Side-chain replacements in a nanobody against a SpoU methylase

The target is a SpoU rRNA methylase family protein from Flavobacteriaceae.

Target sequence: MSQLTHHQTEFPNTQFPIVLVLDQLTSPANLGSIFRLADAFGITKIVQYRCDIDMNSSRFKRTARTTNTTVPSERIDDISSYITSLKSDGYTTIALEITDSSKPIDAIPLSSENKLILIIGSERKGVSEQLLKHCDFATHITMFGKNSSMNVAQATGIALFQITKTLTPKL

Starting nanobody: EVQLVESGGGVVQPGGSLRLSCVASRITVGDRPMAWYRQTPGNQRDWLATIRISGNTAYADSVKGRFTVSRDNAKNTVYLQMNSLRPEDTALYYCRDNAGAYWGQGTLVTVSS

This is the structural model for those sequences.
């Protein structure tokens, strides 16, 4: 077997009806990584809520690798109205957070017909109570080590892998 | 296939009450978030209320304090209790499985004197 170059790869150009909402993310490197993930998984849009991140910084640009020019993104101040309008358009709202009622990411009962808002929390504080109140589910990645935390961009990648697999129609 | 069947709609006077029911088949209502929506002829569907797996509820501002969502897991049924009804509550009311993205066919509520 041999390694393929970027120009030799053949993946489908599929868009999934997933909006990522970033709740007070603080790290330029994490934001850049999340842009790369959003591009790789065909995510519709990134929404930043109270994220104070300079998207011109070298840390962000180095990790985003130009995906910030291909993945739509916006800052939203009135996040409650934004989420409510998408709920009226049939979106299901999921927090990526460990809560007293969260389900493992591989056990949430989604179907290929879902449109999703996935809410990603801050590095220190997770998803705010304000945004948790808007969510239909909370979901977590089950961990087996002694450390109960995971880098937010890594957790996002695992969640998006599982979710896009579920949203892909089975043959 | 999943079916959601709404009932309990009808004509009611302003200030009156109705209780809508949504009976589900092929899904378990307690295992997923269930929601109520309404739609007027202006072709905008509005989210009203959600009952989560935990039993916690959320409401749109327009109905908070007047509408109550609940469920009976033994009957696999979700309810919307509507009190203090107003003419602007006249709409086609839908039940939705927010996990599977399945909609009912709706039940009509008319509030008029």
């Amino acid at each position: 077997m041999s390694q393929l170059t970027h120009h030799q790869t053949e993946f489908p150009n599929t868009q999934f009806p997933i909006v990522l909402v970033l709740d007070q993310l603080t790290s330029p490197a994490n934001l850049g990584s999340i842009f790369r993930l959003a591009d790789a998984f065909g995510i519709t849009k990134i929404v930043q809520y109270r994220c104070d991140i300079d998207m011109n910084s070298s840390r962000f640009k180095r990790t985003a690798r130009t995906t910030n020019t291909t993945v739509p993104s916006e800052r939203i101040d009135d996040i409650s109205s934004y989420i409510t309008s998408l709920k009226s358009d049939g979106y299901t709202t999921i927090a990526l957070e460990i809560t007293d009622s969260s389900k493992p990411i591989d056990a949430i009962p989604l179907s290929s017909e879902n449109k999703l808002i996935l809410i990603i929390g801050s590095e220190r504080k997770g998803v705010s109570e304000q945004l948790l109140k808007h969510c239909d589910f909370a979901t977590h990645i089950t961990m087996f080590g002694k450390n109960s935390s995971m880098n937010v961009a890594q957790a996002t990648g695992i969640a998006l892998f599982q979710i896009t697999k579920t949203l892909t129609p089975k043959l | 296939e999943v079916q959601l069947v709404e009932s309990g709609g009808g004509v009611v006077q302003p200030g009156g009450s109705l209780r809508l029911s949504c009976v589900a088949s092929r899904i378990t209502v307690g295992d997923r978030p269930m929601a109520w929506y309404r739609q007027t002829p202006g072709n905008q569907r509005d989210w009203l209320a959600t009952i989560r797996i935990s039993g916690n509820t959320a409401y749109a501002d327009s109905v908070k304090g007047r509408f109550t969502v609940s469920r009976d897991n033994a009957k696999n049924t979700v309810y919307l209790q509507m009190n203090s009804l107003r003419p602007e509550d006249t709409a086609l009311y839908y039940c939705r499985d927010n996990a599977g993205a399945y909609w009912g066919q709706g039940t009509l509520v008319t509030v008029s004197s």

Residues are numbered sequentially along each chain, without an antibody scheme. All structures and binding changes here come from computation, not measurement.

The nanobody's CDR3 runs across the target: R96 hydrogen-bonds to the backbone of target G90, N98 bonds to target T92 and D136, and residues 99 to 101 meet the target loop from P109 to N114. CDR1's P33 rests on target D136 and F137, while CDR2's R52 bonds to the backbone of target K133 and C135. Framework residues Y37 and W47 meet a target helix at K87 and S88. Each variant is compared with the template, the best design so far.

1. In CDR1, R32 only grazes target P109. In CDR3, A99 lies against target P109 and F137, its backbone bonded to target N114. Would the R32G, A99Y variant outcompete the template?

Prediction: Plausibly not; they look evenly matched, and the template stays. G32 makes no lasting contact, while Y99 keeps alanine's contacts and adds target I108. There seems to be room for a flat ring, though a gain at one position could mask a loss at the other.

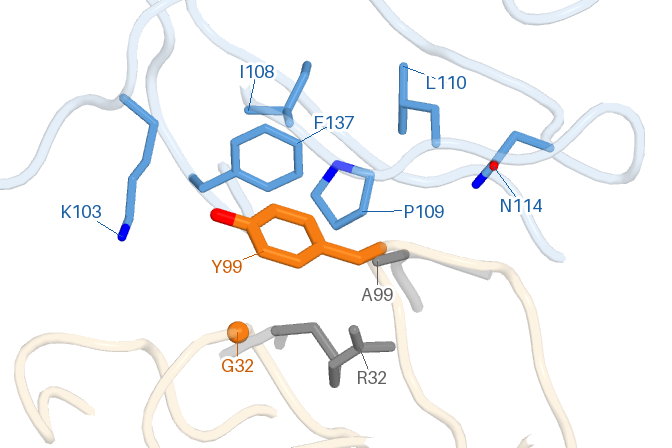
A99Y and R32G with target K103, I108, P109 and F137, showing old side chains in gray, new ones in orange and target residues in blue. The close-ups each come from a single predicted structure, whose polar contacts are dashed; some don't hold up in repeat predictions, and the text doesn't count them.

2. I53 in CDR2 has no lasting target contact, and G100 bonds through its backbone to target S111. Is a variant with I53M and G100L expected to keep, gain or lose binding?

Prediction: It is likely to gain binding, and becomes the template. M53 reaches target K103, L100 keeps the backbone bond, and binder R52 now also leans on target D136. Flexible methionine may fit along the lysine's hydrocarbon stem, and replacing glycine may stiffen CDR3, but their contributions cannot be separated.

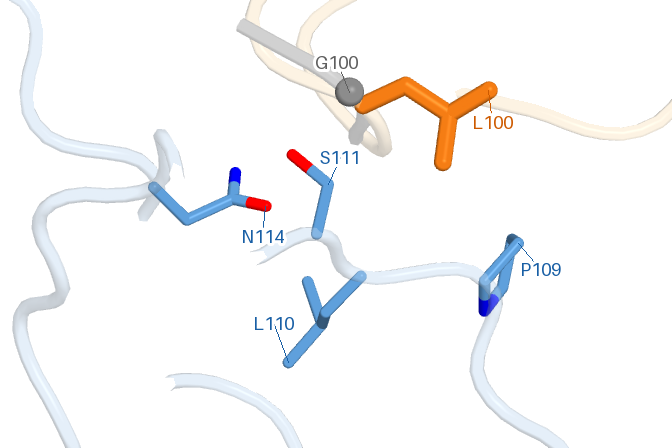
G100L with target P109, L110, S111 and N114.

3. P33 sits on target D136 and F137. N98 bonds to target D136 and, through its backbone, to target T92. What do P33V and N98S do to binding?

Prediction: They impair it greatly, and the model cannot place the variant reliably. Valine lacks proline's backbone constraint, and serine may be too short to reach the aspartate; either could be responsible.

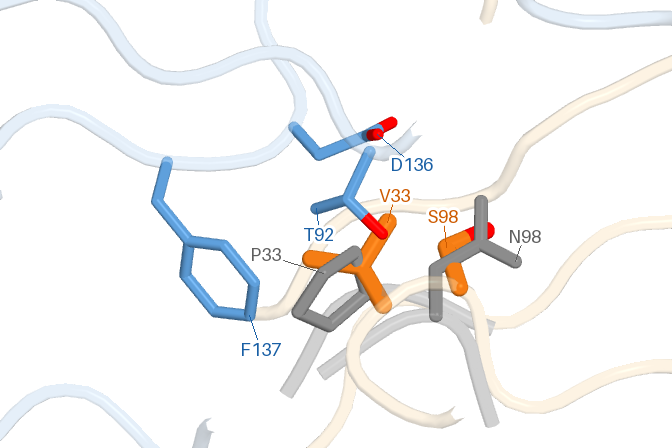
N98S and P33V with target T92, D136 and F137.

4. In the template, R52 touches target D136 and bonds to the backbone of target L132 and C135. N56, also in CDR2, has no persistent contact. Do R52F and N56S reduce the binder's hold?

Prediction: Yes, the modelled hold is much reduced, with no dependable bound arrangement. A rigid phenyl ring may fit poorly against this polar stretch, although N56S could contribute.

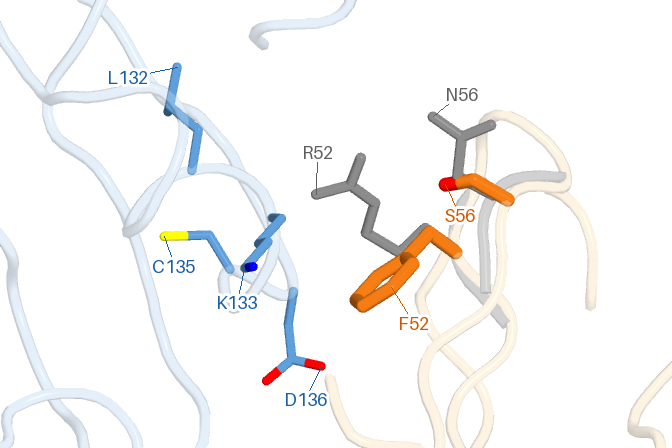
R52F and N56S with target L132, K133, C135 and D136.

5. N98 bonds to target T92 and D136, and the backbone of L100 to target S111. Is binding enhanced by N98K with L100S?

Prediction: No, it is expected to diminish. K98 forms a salt bridge with target D136, bonds to the backbone of target Y91 and keeps the T92 bond; S100 keeps its bond too. The contacts do not explain the loss. Partly burying a charge, or giving up leucine, may cost more than the salt bridge returns.

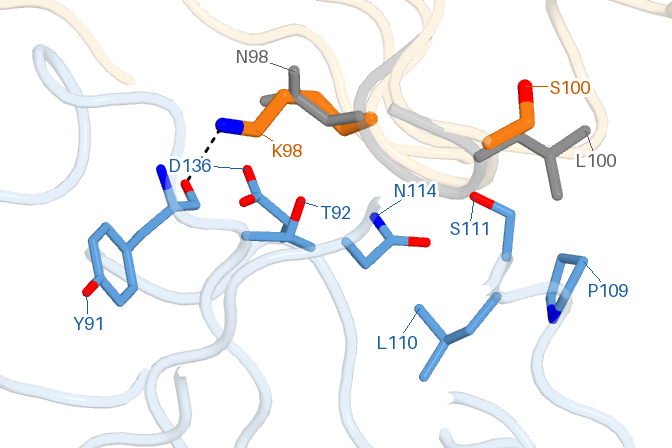
N98K and L100S with target Y91, T92, S111 and D136.

6. N98 links target T92 and D136, and A99 nestles against target P109 and F137. How do N98R and A99V affect the bound state?

Prediction: The computed bound state is strongly destabilised, and its geometry becomes uncertain. Arginine may be too long for asparagine's place, and valine, which branches at its first side-chain carbon, may crowd the interface near the backbone.

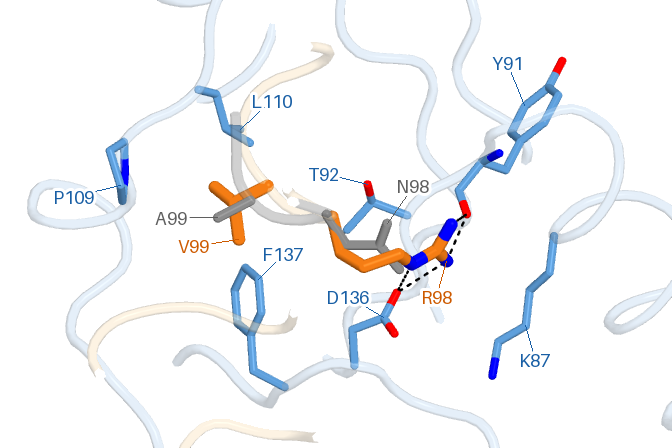
N98R and A99V with target T92, P109, D136 and F137.

7. R52 bonds to the backbone of target L132 and C135, while A99 touches target P109 and F137. Would the R52H, A99T variant outcompete the template?

Prediction: No, it would plausibly lose by a wide margin, and no trustworthy complex emerges. Histidine puts another ring at 52 and threonine another early branch at 99, so either shape may fit badly.

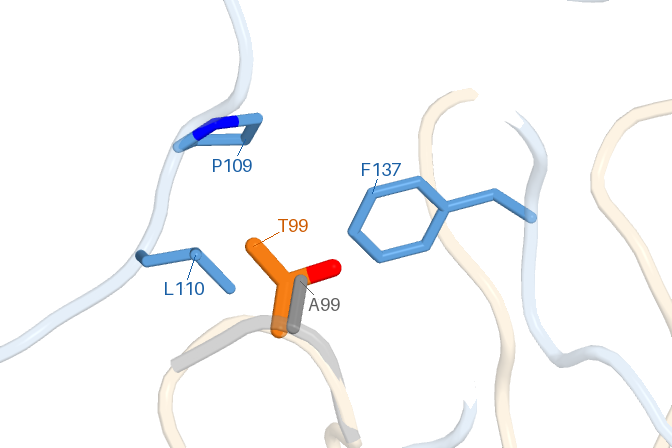
A99T with target P109, L110 and F137.

8. A99 contacts target P109, F137 and N114, and A101 lies against target E113 and N114. Should A99S with A101T keep, gain or lose binding?

Prediction: The variant is likely to lose binding. S99 adds a hydrogen bond to the backbone of target P109, but T101 no longer touches target E113, and binder L100 loses its bond to target S111. The new hydroxyls may pull CDR3 out of alignment with the target loop.

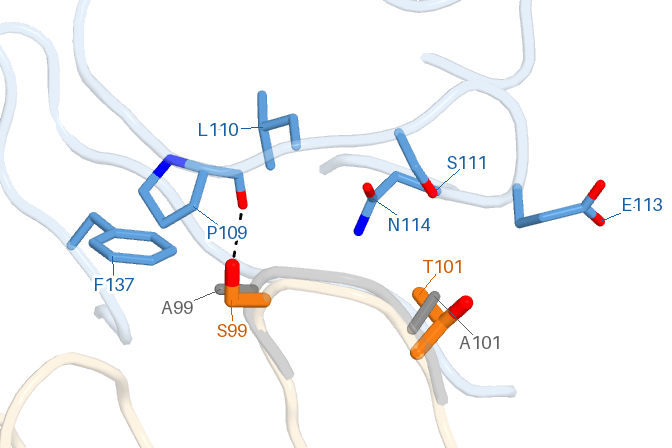
A99S and A101T with target P109, S111, E113, N114 and F137.

9. In CDR1, D31 just brushes target K103, and P33 rests on target D136 and F137. What is the effect of D31E and P33K on binding?

Prediction: They severely impair it, leaving the binder's placement unresolved. Although both new charges complement nearby target residues, a long, flexible lysine is probably a poor substitute for proline's compact ring.

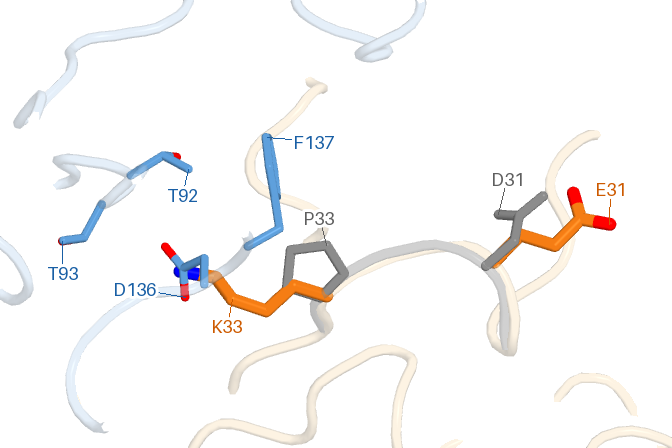
P33K and D31E, overlaid on the template's pose, with target T92, D136 and F137.

10. R52 bonds to the backbone of target L132 and C135, and R96 lies against target G90, bonding to its backbone. Do R52I and R96T loosen the hold?

Prediction: Yes, the predicted hold is far weaker, and no convincing pose is found. Threonine probably cannot span the distance to target G90, and isoleucine may be awkwardly bulky at 52.

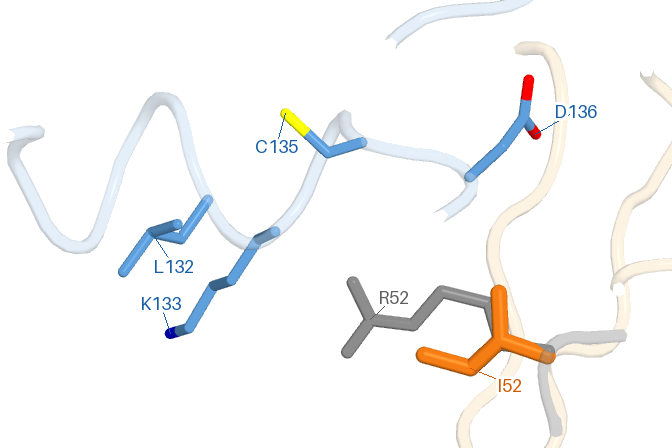
R52I, overlaid on the template's pose, with target L132, K133, C135 and D136.

11. P33 touches target D136 and F137, and A101 touches target E113 and N114. Does P33W with A101V enhance binding?

Prediction: No, computed binding is greatly diminished, and the model settles on no reliable complex. All three variants lacking P33 have fared this way, which points to tryptophan, though valine's part is not isolated.

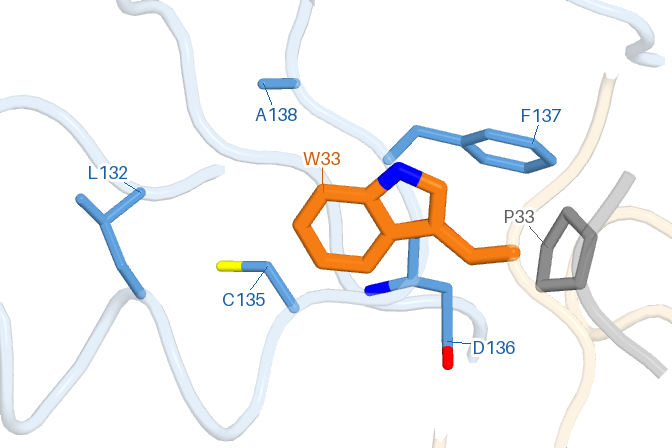
P33W with target C135, D136, F137 and A138.

12. R52 contacts target L132, C135 and D136, while L100 bonds to target S111. What impact do R52L and L100Y have on the bound state?

Prediction: The modelled bound state is destabilised. L52 touches target D136 but cannot make arginine's hydrogen bonds. Y100 keeps the backbone bond and adds contact with target P109 and L110. The extra contact evidently does not suffice, and either bulky side chain may fit imperfectly.

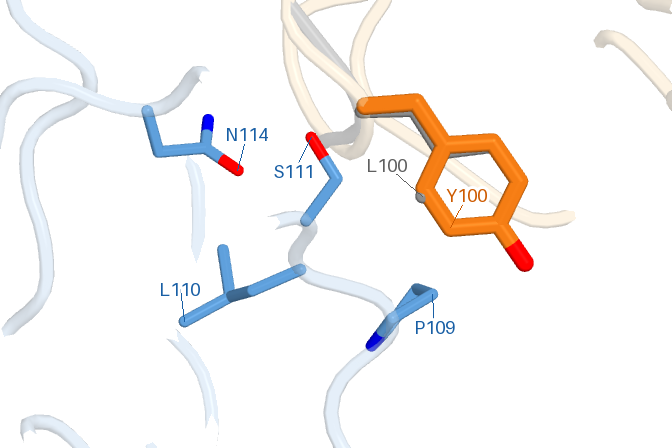
L100Y with target P109, L110, S111 and N114.

13. R96 bonds to target G90, and A101 sits beside target E113 and N114. Would R96Y with A101S outcompete the template?

Prediction: No, it would plausibly lose heavily, with no well-defined docking. Both variants lacking R96 behave alike, suggesting that its long, flexible hydrogen-bond donor is hard to replace. Serine may also suit 101 poorly.

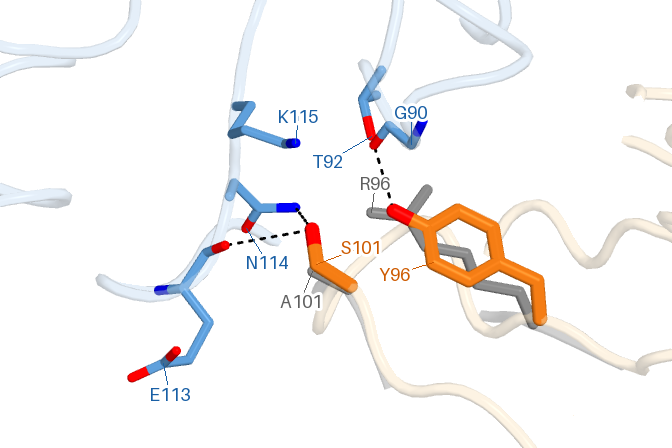
A101S and R96Y with target G90, T92, E113 and N114.

14. R52 touches target D136 and bonds to target L132 and C135; A101 touches target E113 and N114. Is the R52A, A101V variant expected to keep, gain or lose binding?

Prediction: It is likely to gain binding, and becomes the template. A52 still touches target D136, and V101 keeps both of alanine's contacts. Binder M53 gains a backbone-to-backbone bond with target D136, and the backbone of binder N98 bonds to target N114. Alanine may allow a closer approach than the larger substitutes did, repaying arginine's lost bonds, though valine may share the credit.

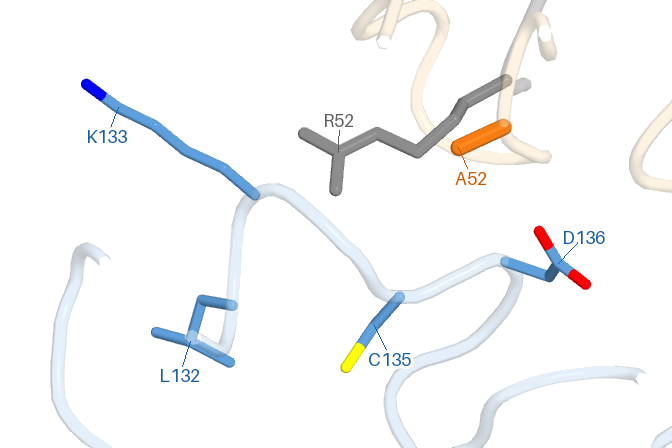
R52A with target L132, K133, C135 and D136.

15. M53 now lies against target K103 and F137, its backbone bonded to target D136; N56 has no lasting contact. What do M53I and N56E do to binding?

Prediction: They are expected to impair it. I53 keeps methionine's contacts and E56 gains none, but binder Y37 loses contact with target S88 and binder L100 loses its bond to target S111. Branching at 53 may tilt the nanobody, or the added negative charge may be unfavorable.

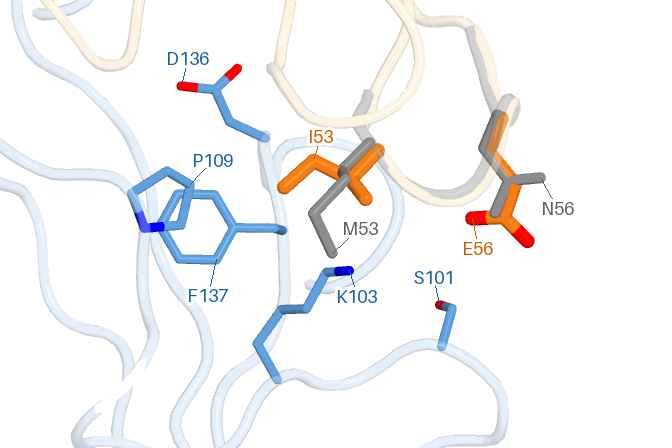
M53I and N56E with target S101, K103, D136 and F137.

16. M53 contacts target K103, D136 and F137, and A99 contacts target P109, N114 and F137. Do M53Y and A99V reduce the hold?

Prediction: Yes, the computed hold is greatly reduced. Y53 retains methionine's contacts, but V99 keeps only target P109, and binder L100 loses its bond to target S111. As in variants 6 and 7, an early branch at 99 is a likely culprit, here apparently pushing CDR3 from the target loop.

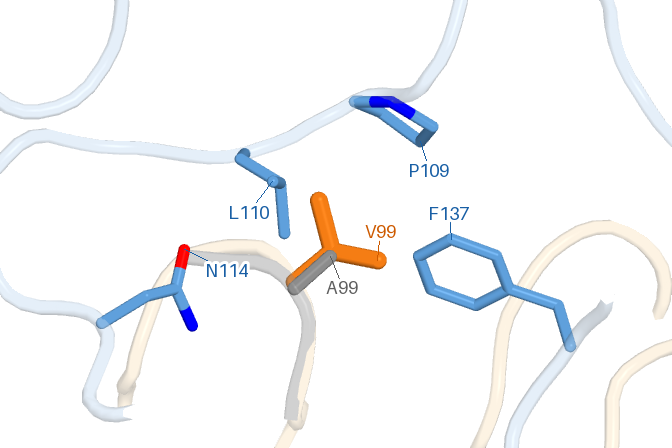
A99V with target P109, L110, N114 and F137.

The best design is variant 14, carrying R52A, I53M, G100L and A101V. It is predicted to bind far better than the start, with a confidently modelled interface.

Final sequence: EVQLVESGGGVVQPGGSLRLSCVASRITVGDRPMAWYRQTPGNQRDWLATIAMSGNTAYADSVKGRFTVSRDNAKNTVYLQMNSLRPEDTALYYCRDNALVYWGQGTLVTVSS

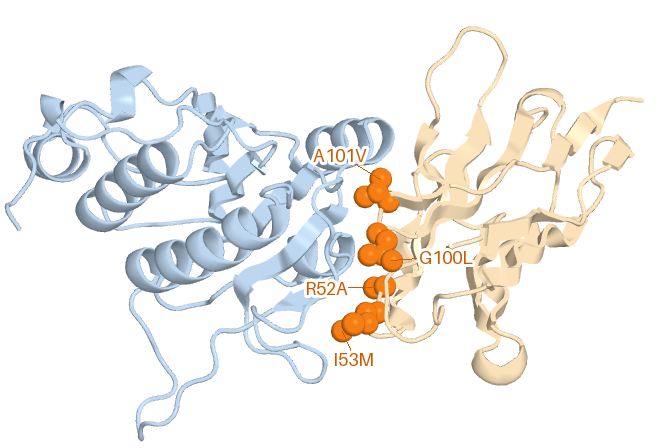
The final complex, with the target pale blue, the binder pale orange and side chains differing from the start as orange spheres.

For this target, the predictions favor close backbone contact supported by compact side chains, though every replacement was tested in a pair. Around target D136 and F137, they favor binder proline at 33, alanine at 52 and flexible methionine at 53. In CDR3, they favor R96 reaching target G90, neutral N98 linking target T92, N114 and D136, and alanine at 99, where tyrosine also appears tolerated. Nonpolar L100 and V101 suit the target loop from S111 to N114, while framework Y37 and W47, never varied, hold the target helix.

The predictions discourage replacing binder P33 or R96, putting rings or bulky hydrophobes at 52, adding positive charge at 98, and using valine or threonine at 99. They also warn against trading backbone hydrogen bonds along the target loop for an extra side-chain contact.